An arginine on one strand of the target, an archaeal winged helix-turn-helix transcriptional regulator, sat where two loops of a nanobody binder converged. All structures and effects on binding described here were computed, and none was measured.

Target sequence: MSSFSGLPKFVTSSEVRRKLLGHLAKEAMTPTELASIEKKHISHVSRALAELKAQGLVEPVFAQSREKYYRATHHGLSLYQSVLNSPK

Starting nanobody, numbered sequentially along the chain: QVQLQESGGGLVQAGGSLRLSCAASGSTSSIYSYGWYRQAPGKEREFVAGINILGNTNYADSVKGRFTISRDNDTVYLQMNSLKPEDTAVYYCAANLTLRIRPLRNLTYWGQGTQVTVSS

Modelled complex:
């Protein structure tokens, strides 16, 4: 199965998932920063991050920092570019 | 952990060329972008050129048309042509854990630097 169609709808069907993936495709951010930018409660952001992580679209960044940053994975970057370039 | 080692610096006459290399080692699969920075005596470190894993590049205005950044896996190059005395500086390689080419303190690793000296 070279391109499973469920993942694009998984992203586009949730404004929160789509927007979080978009932010994380551009820059690594903490859940607190994402909640502030999207004006959402941190519990909503944490849930969406867990959903995206479970699908391999985002991951924690293990840097020399106590803050837990997230970023889009290579798969998440590829998927987000696909969604942007083919918005139908 | 990521380690960066720059090489290729040296003394060159104005108008000449140098090619800098930056070899990354360690957890290199976690690197999403690279940058070259420089610092002349008495000045702040400034951005020169950057490249991310998507192939997007960015250059400081002062080097556009003269410098070219390129990447081959875990090695990044800076081809410097038409060098000027004002290009004299220590050049640093940086590796970022984000696509943003500009450094973020906690997400950026730095090399030790290589001296470039351009004589008039």
């Amino acid at each position: 199965m070279s391109s499973f169609s469920g993942l694009p709808k998984f992203v586009t069907s949730s404004e929160v998932r789509r927007k979080l993936l978009g932010h994380l495709a551009k820059e690594a951010m903490t859940p607190t920063e994402l909640a502030s930018i999207e004006k959402k409660h941190i519990s909503h952001v944490s849930r969406a991050l867990a959903e995206l992580k479970a699908q391999g679209l985002v991951e924690p960044v293990f840097a020399q920092s106590r803050e837990k940053y997230y970023r889009a994975t290579h798969h998440g970057l590829s998927l987000y570019q696909s969604v942007l370039n083919s918005p139908k | 952990q990521v380690q960066l080692q720059e090489s290729g610096g040296g003394l060159v006459q104005a108008g000449g060329s140098l090619r800098l290399s930056c070899a990354a080692s360690g957890s290199t699969s976690s690197i999403y972008s690279y940058g070259w920075y420089r610092q002349a005596p008495g000045k702040e470190r400034e951005f020169v050129a950057g490249i991310n894993i998507l192939g997007n590049t960015n250059y400081a205005d002062s080097v556009k048309g003269r410098f070219t950044i390129s990447r081959d896996n875990d090695t990044v190059y800076l081809q410097m042509n038409s060098l000027k005395p004002e290009d004299t500086a220590v050049y640093y390689c940086a590796a970022n854990l984000t696509l943003r080419i500009r450094p973020l303190r906690n997400l950026t690793y730095w090399g030790q630097g290589t001296q470039v000296t351009v004589s008039s």

That arginine, Arg71, hydrogen-bonded to the backbone of binder Ser30 in CDR1 and Leu97 in CDR3. Nearby, binder Tyr32 lay against target His74 and Leu77, and binder Arg100 formed a salt bridge with target Glu27.

## Candidate 1

T98L, R105E and L107Y altered CDR3. Thr98 had grazed target Lys26, Glu27 and Ala28, Arg105 had no steady partner, and Leu107 had rested on target Val61 and Tyr69. Following these swaps, the binder was predicted to bind more weakly. No reliable pose emerged to explain why.

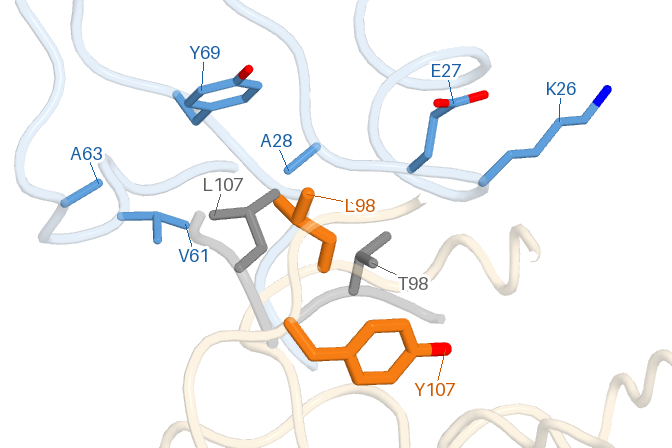
T98L and L107Y near target Glu27, Val61 and Tyr69, with old side chains gray, new ones orange and target residues blue. Only one of the repeated predictions is pictured each time, with dashes for its possible hydrogen bonds; a bond that most other predictions lack is treated as absent in the text.

## Candidate 2

L54M replaced a CDR2 leucine that brushed target Gln81, while T98S trimmed the threonine beside target Lys26 to Ala28. The pair left a weaker predicted binder. Its placement was uncertain, so the cause remained unclear.

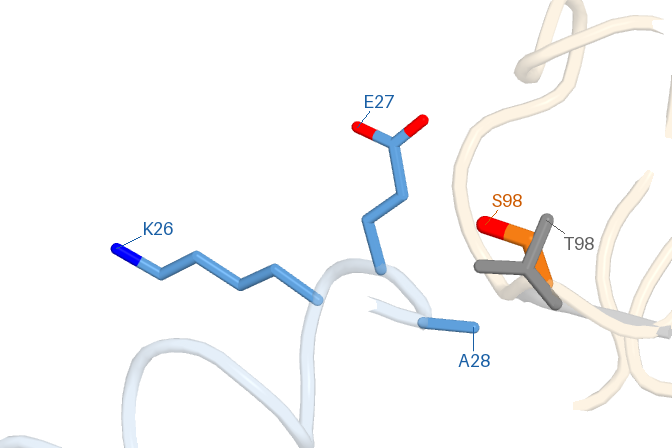
T98S beside target Lys26, Glu27 and Ala28.

## Candidate 3

T98F put an aromatic ring at that same lightly engaged position, and I101V shortened a CDR3 residue with no lasting target contact. With both introduced, predicted affinity rose sharply, and this became the working design.

Phe98 packed against target Glu27 and Ala28, while Val101 stayed free. Binder Leu54 settled onto target Gln81, and binder Leu99 and Arg100 engaged target Lys26, the latter backbone to backbone. Better seating of CDR3 may explain the gain, though neither swap was tested alone.

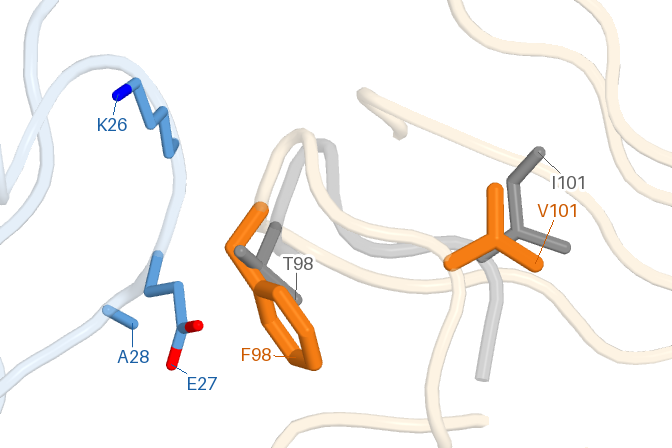
T98F and I101V with target Lys26, Glu27 and Ala28.

## Candidate 4

Y32F removed the hydroxyl from a ring that lay on target Arg71, His74 and Leu77; the tyrosine had also hydrogen-bonded to the Ala72 and His74 backbone. L99I changed the leucine on target Lys26, and L107F the one on target Val61 and Tyr69. The computed call was binding far down, with no trustworthy pose to interpret.

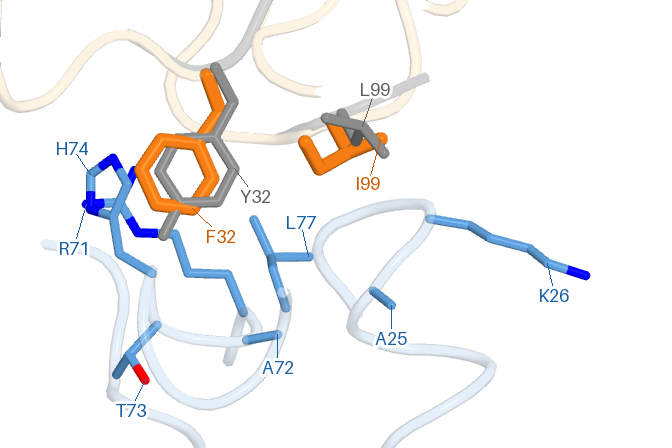
Y32F and L99I near target Lys26, Arg71, His74 and Leu77.

## Candidate 5

Y32F and L99I, at the same contacts, were joined by F98G, which removed the ring lying on target Glu27 and Ala28. The predicted direction of binding was steeply downward. The binder could not be placed with confidence, leaving the reason open.

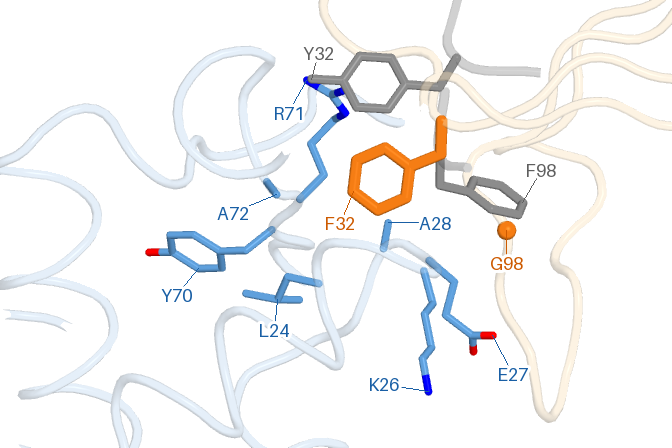
Y32F and F98G near target Glu27, Ala28, Arg71 and Ala72.

## Candidate 6

F98G again took the ring off target Glu27 and Ala28, and L107F enlarged the residue on target Val61 and Tyr69. Following these swaps, modelled binding was much weaker.

Gly98 only skimmed target Lys26, and binder Leu99 lost its packing there. Phe107 reached target Ala28, Ala63 and Tyr69, and binder Arg105 paired with target Glu33, but these additions apparently did not compensate.

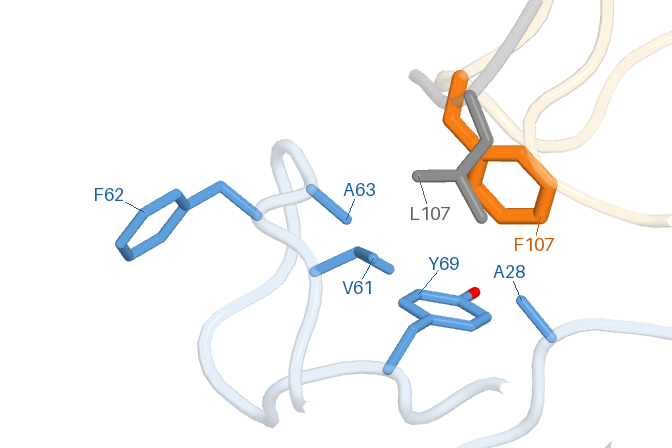
L107F among target Ala28, Val61, Ala63 and Tyr69.

## Candidate 7

S30E, L54N and N106T touched all three CDRs. Ser30 had bonded through its backbone to target Arg71, Leu54 had leaned on target Gln81, and Asn106 had grazed target Ala63 and Gln64. The swaps left a far weaker predicted binder, without a dependable pose to show why.

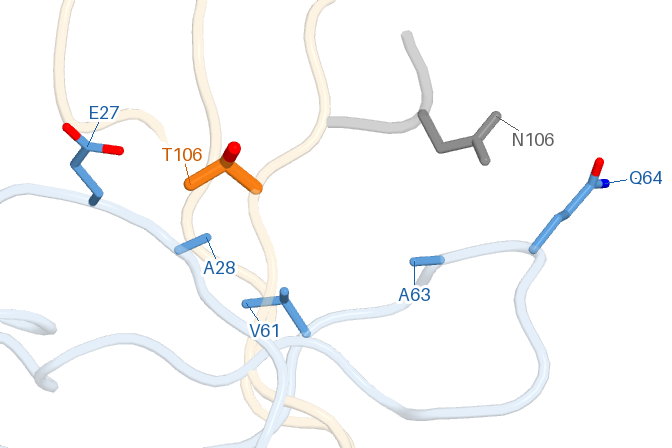
N106T, overlaid on the earlier design's pose, near target Ala63 and Gln64.

## Candidate 8

Y32F, F98G and L107F came together, altering the contacts with target Arg71 to Leu77, Glu27 and Ala28, and Val61 and Tyr69, respectively. With these introduced, predicted affinity rose, and the working design took all three.

Phe32 packed on target Arg71, Ala72, His74 and Leu77, Gly98 skimmed target Ala25 to Glu27, and Phe107 met target Ala28, Ala63 and Tyr69. New hydrogen bonds joined the binder's Ser29 backbone to target His74 and its Leu99 backbone to that of target Ala25, although binder Arg102 lost a salt bridge to target Glu27. Only Y32F separated this from candidate 6, so in this setting, shedding the hydroxyl probably let the loops seat differently.

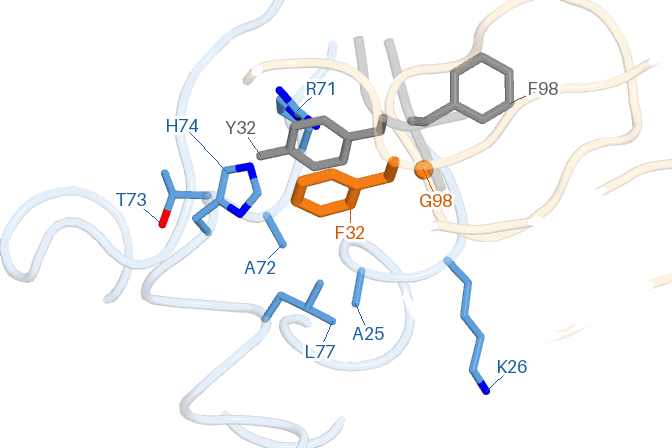
Y32F and F98G near target Ala25, Lys26, Arg71, His74 and Leu77.

## Candidate 9

F32Y restored the hydroxyl beside target Ala72 and His74, G98F restored the ring near target Ala25 to Glu27, and L54P replaced the leucine on target Gln81. The computed call was binding sharply down. No reliable pose was found; proline may have strained CDR2, but its effect was not isolated.

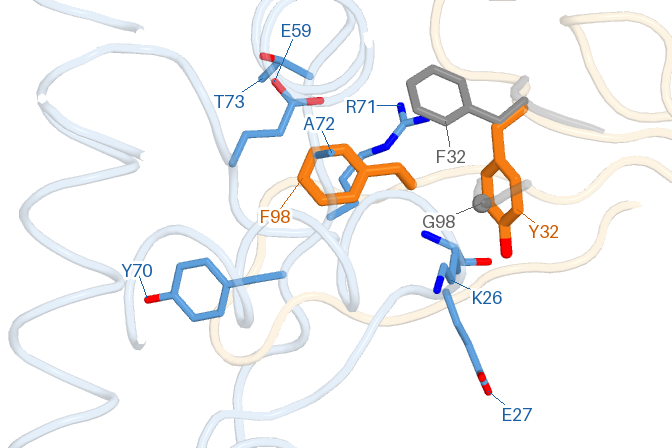
F32Y and G98F, overlaid on the earlier design's pose, near target Lys26, Glu27, Arg71 and Ala72.

## Candidate 10

S30T added a methyl group where the binder's backbone met target Arg71, and L54N made the residue on target Gln81 polar. Predicted binding headed strongly downward.

Thr30 kept its hydrogen bond, but Asn54 hardly reached Gln81 and the pose shifted. Binder Phe32, Ile53 and Leu99 lost packing on target Ala72, Leu77 and Ala25, respectively. Either swap could have loosened this nonpolar cluster.

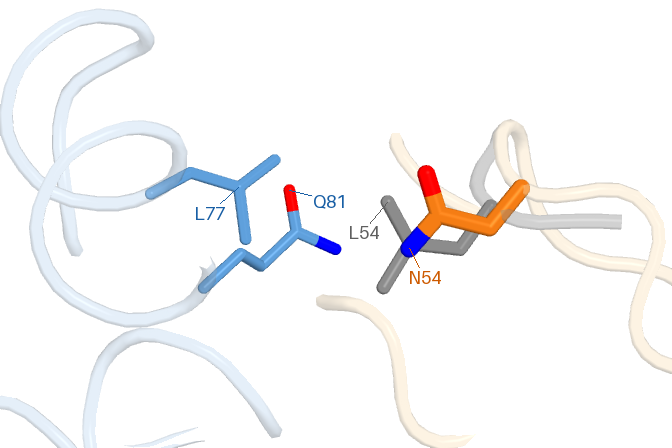
L54N beside target Leu77 and Gln81.

## Candidate 11

L97D, G98Y and L99F rewrote a stretch of CDR3. Leu97 had rested on target Val61 and Arg71, and Gly98 had skimmed target Ala25 to Glu27. Leu99 had packed on target Ala25 and Leu77, with backbone bonds to Ala25 and Lys26. Following the swaps, the binder was expected to bind far more weakly. Its pose was uncertain, though buried charge and added bulk were both plausible causes.

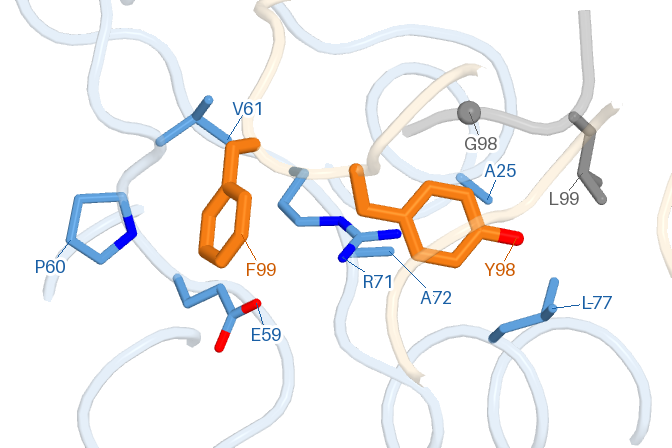
L99F and G98Y, overlaid on the earlier design's pose, near target Ala25, Arg71 and Leu77.

## Candidate 12

S30N changed the serine bonded to target Arg71, and L99S shrank the leucine on target Ala25 and Leu77. They left a much weaker predicted binder with no settled pose. Lost nonpolar contact at position 99 may have contributed.

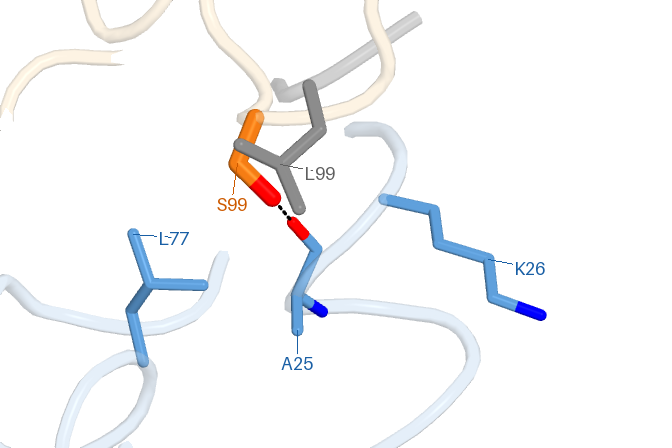
L99S near target Ala25, Lys26 and Leu77.

## Candidate 13

L99D alone replaced that leucine on target Ala25 and Leu77. With it introduced, predicted affinity fell steeply, and no convincing pose remained. A carboxylate would probably pay heavily for shedding water in this nonpolar spot.

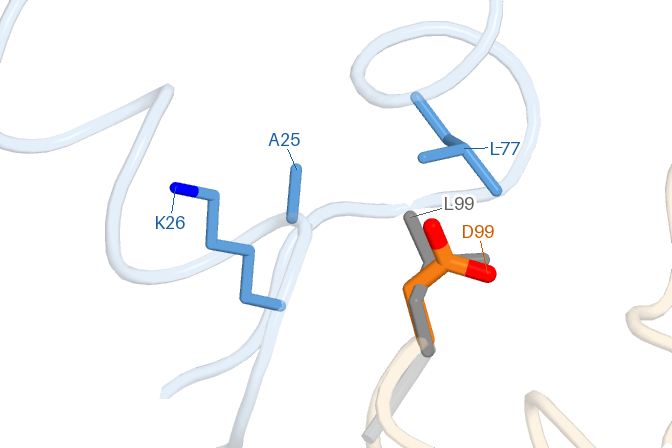
L99D near target Ala25, Lys26 and Leu77.

## Candidate 14

L99I moved the branch point of the same side chain on target Ala25 and Leu77. The computed call was binding up, and the swap entered the working design.

Ile99 kept the Leu77 contact and both backbone bonds but no longer packed on Ala25. Target Glu27 gained packing from binder Arg100 and hydrogen bonds from the backbone of binder Leu104 and Arg105, while contacts with target Ala28, Tyr69 and Ala72 were lost. Isoleucine may have steadied a loop shape that wrapped Glu27. Context mattered: candidates 4 and 5 differed from this design only in having Phe98 and Leu107, respectively.

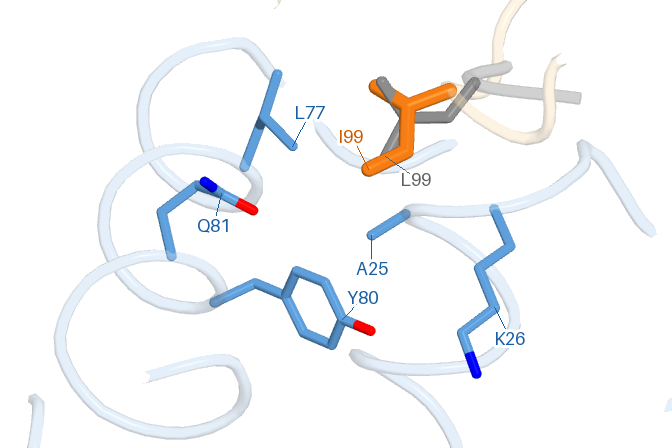
L99I near target Ala25, Lys26, Leu77 and Tyr80.

## Candidate 15

N96T changed a residue at the base of CDR3 with no steady target contact. The predicted direction of binding was downward.

Thr96 made no steady contact either. Binder Phe107 picked up target Ala63, but binder Leu104 and Arg105 lost their backbone bonds to target Glu27, suggesting that Asn96 had helped shape the loop.

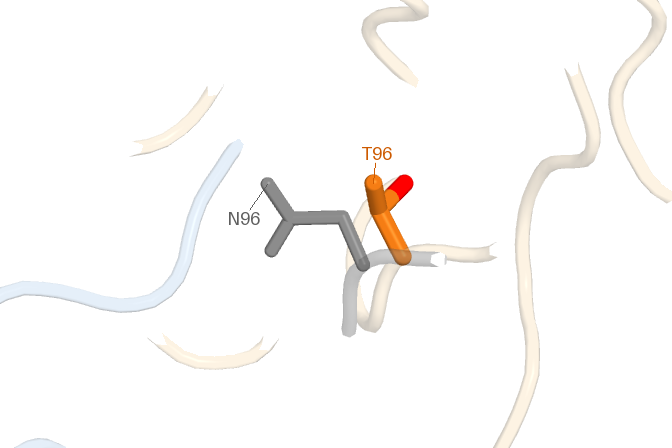
N96T, with no target residue close enough to be drawn.

## Candidate 16

F32E replaced the ring on target Arg71, His74 and Leu77, L97I reshaped the residue on target Val61 and Arg71, and R100K changed the arginine that lay on target Lys26 and paired with Glu27. Following these swaps, modelled binding was far weaker. With three central contacts altered and no reliable pose, the cause could not be assigned.

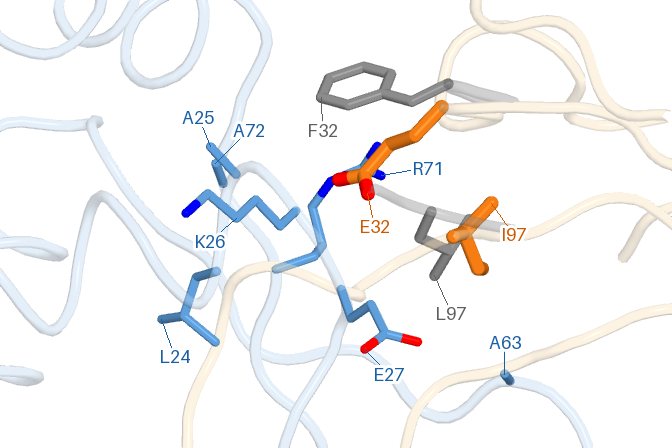
F32E and L97I, overlaid on the earlier design's pose, near target Lys26, Glu27, Arg71 and Ala72.

## Candidate 17

R105G removed a side chain that packed on target Glu27 and formed a salt bridge with target Glu33. It left a binder predicted to be about equally good, and the working design stayed unchanged. Gly105 had no steady contact, so the arginine's interactions, perhaps exposed to water, seemed to add little.

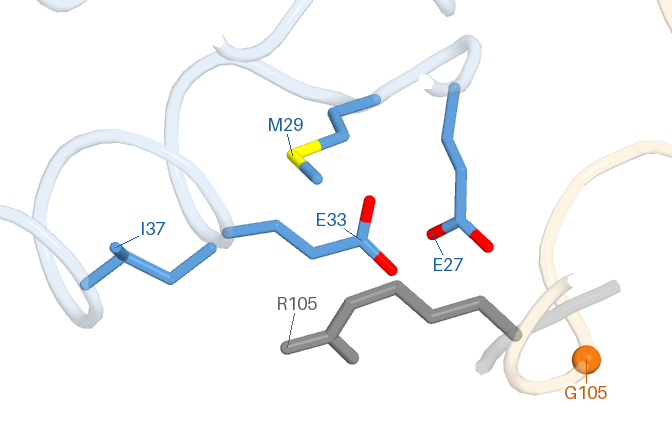
R105G near target Glu27, Met29, Glu33 and Ile37.

## What the predictions favor

Candidate 14 was the best overall, with a confidently modelled interface and predicted binding far above the start. It carried Y32F, T98G, L99I, I101V and L107F.

Final sequence: QVQLQESGGGLVQAGGSLRLSCAASGSTSSIFSYGWYRQAPGKEREFVAGINILGNTNYADSVKGRFTISRDNDTVYLQMNSLKPEDTAVYYCAANLGIRVRPLRNFTYWGQGTQVTVSS

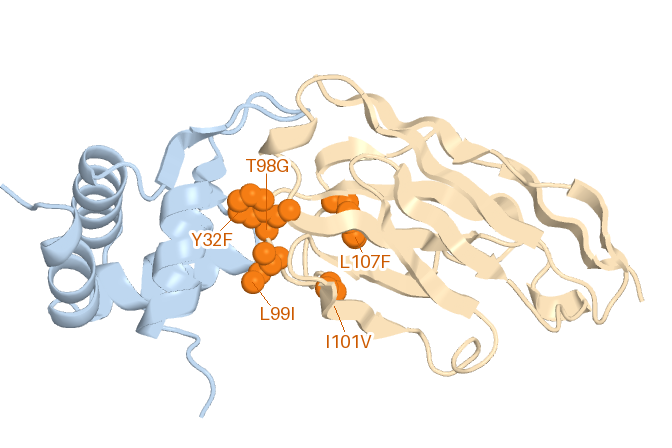
The final complex, with the target pale blue, the binder pale orange and side chains that differ from the start as orange spheres.

The predictions favored nonpolar packing framed by backbone hydrogen bonds. Binder Phe32 covered target Arg71, His74 and Leu77, Leu97 lay on target Val61 and Arg71, and Leu54 met target Gln81. Position 99 suited an aliphatic side chain against target Leu77, preferably isoleucine in the final setting. The binder's backbone gripped target His74, Arg71, Ala25, Lys26 and Glu27, and binder Arg100 supplied a salt bridge to Glu27, whereas the one to target Glu33 appeared dispensable.

Binder Phe32, Gly98 and Phe107 were best kept together, since each partial set did poorly, even though Phe107 had no steady contact in the final model. The predictions argued against aspartate at 99 and against replacing Asn96 with threonine. Polar or charged swaps at binder positions 32, 54 and 97 also looked risky, though they were tested only alongside other changes.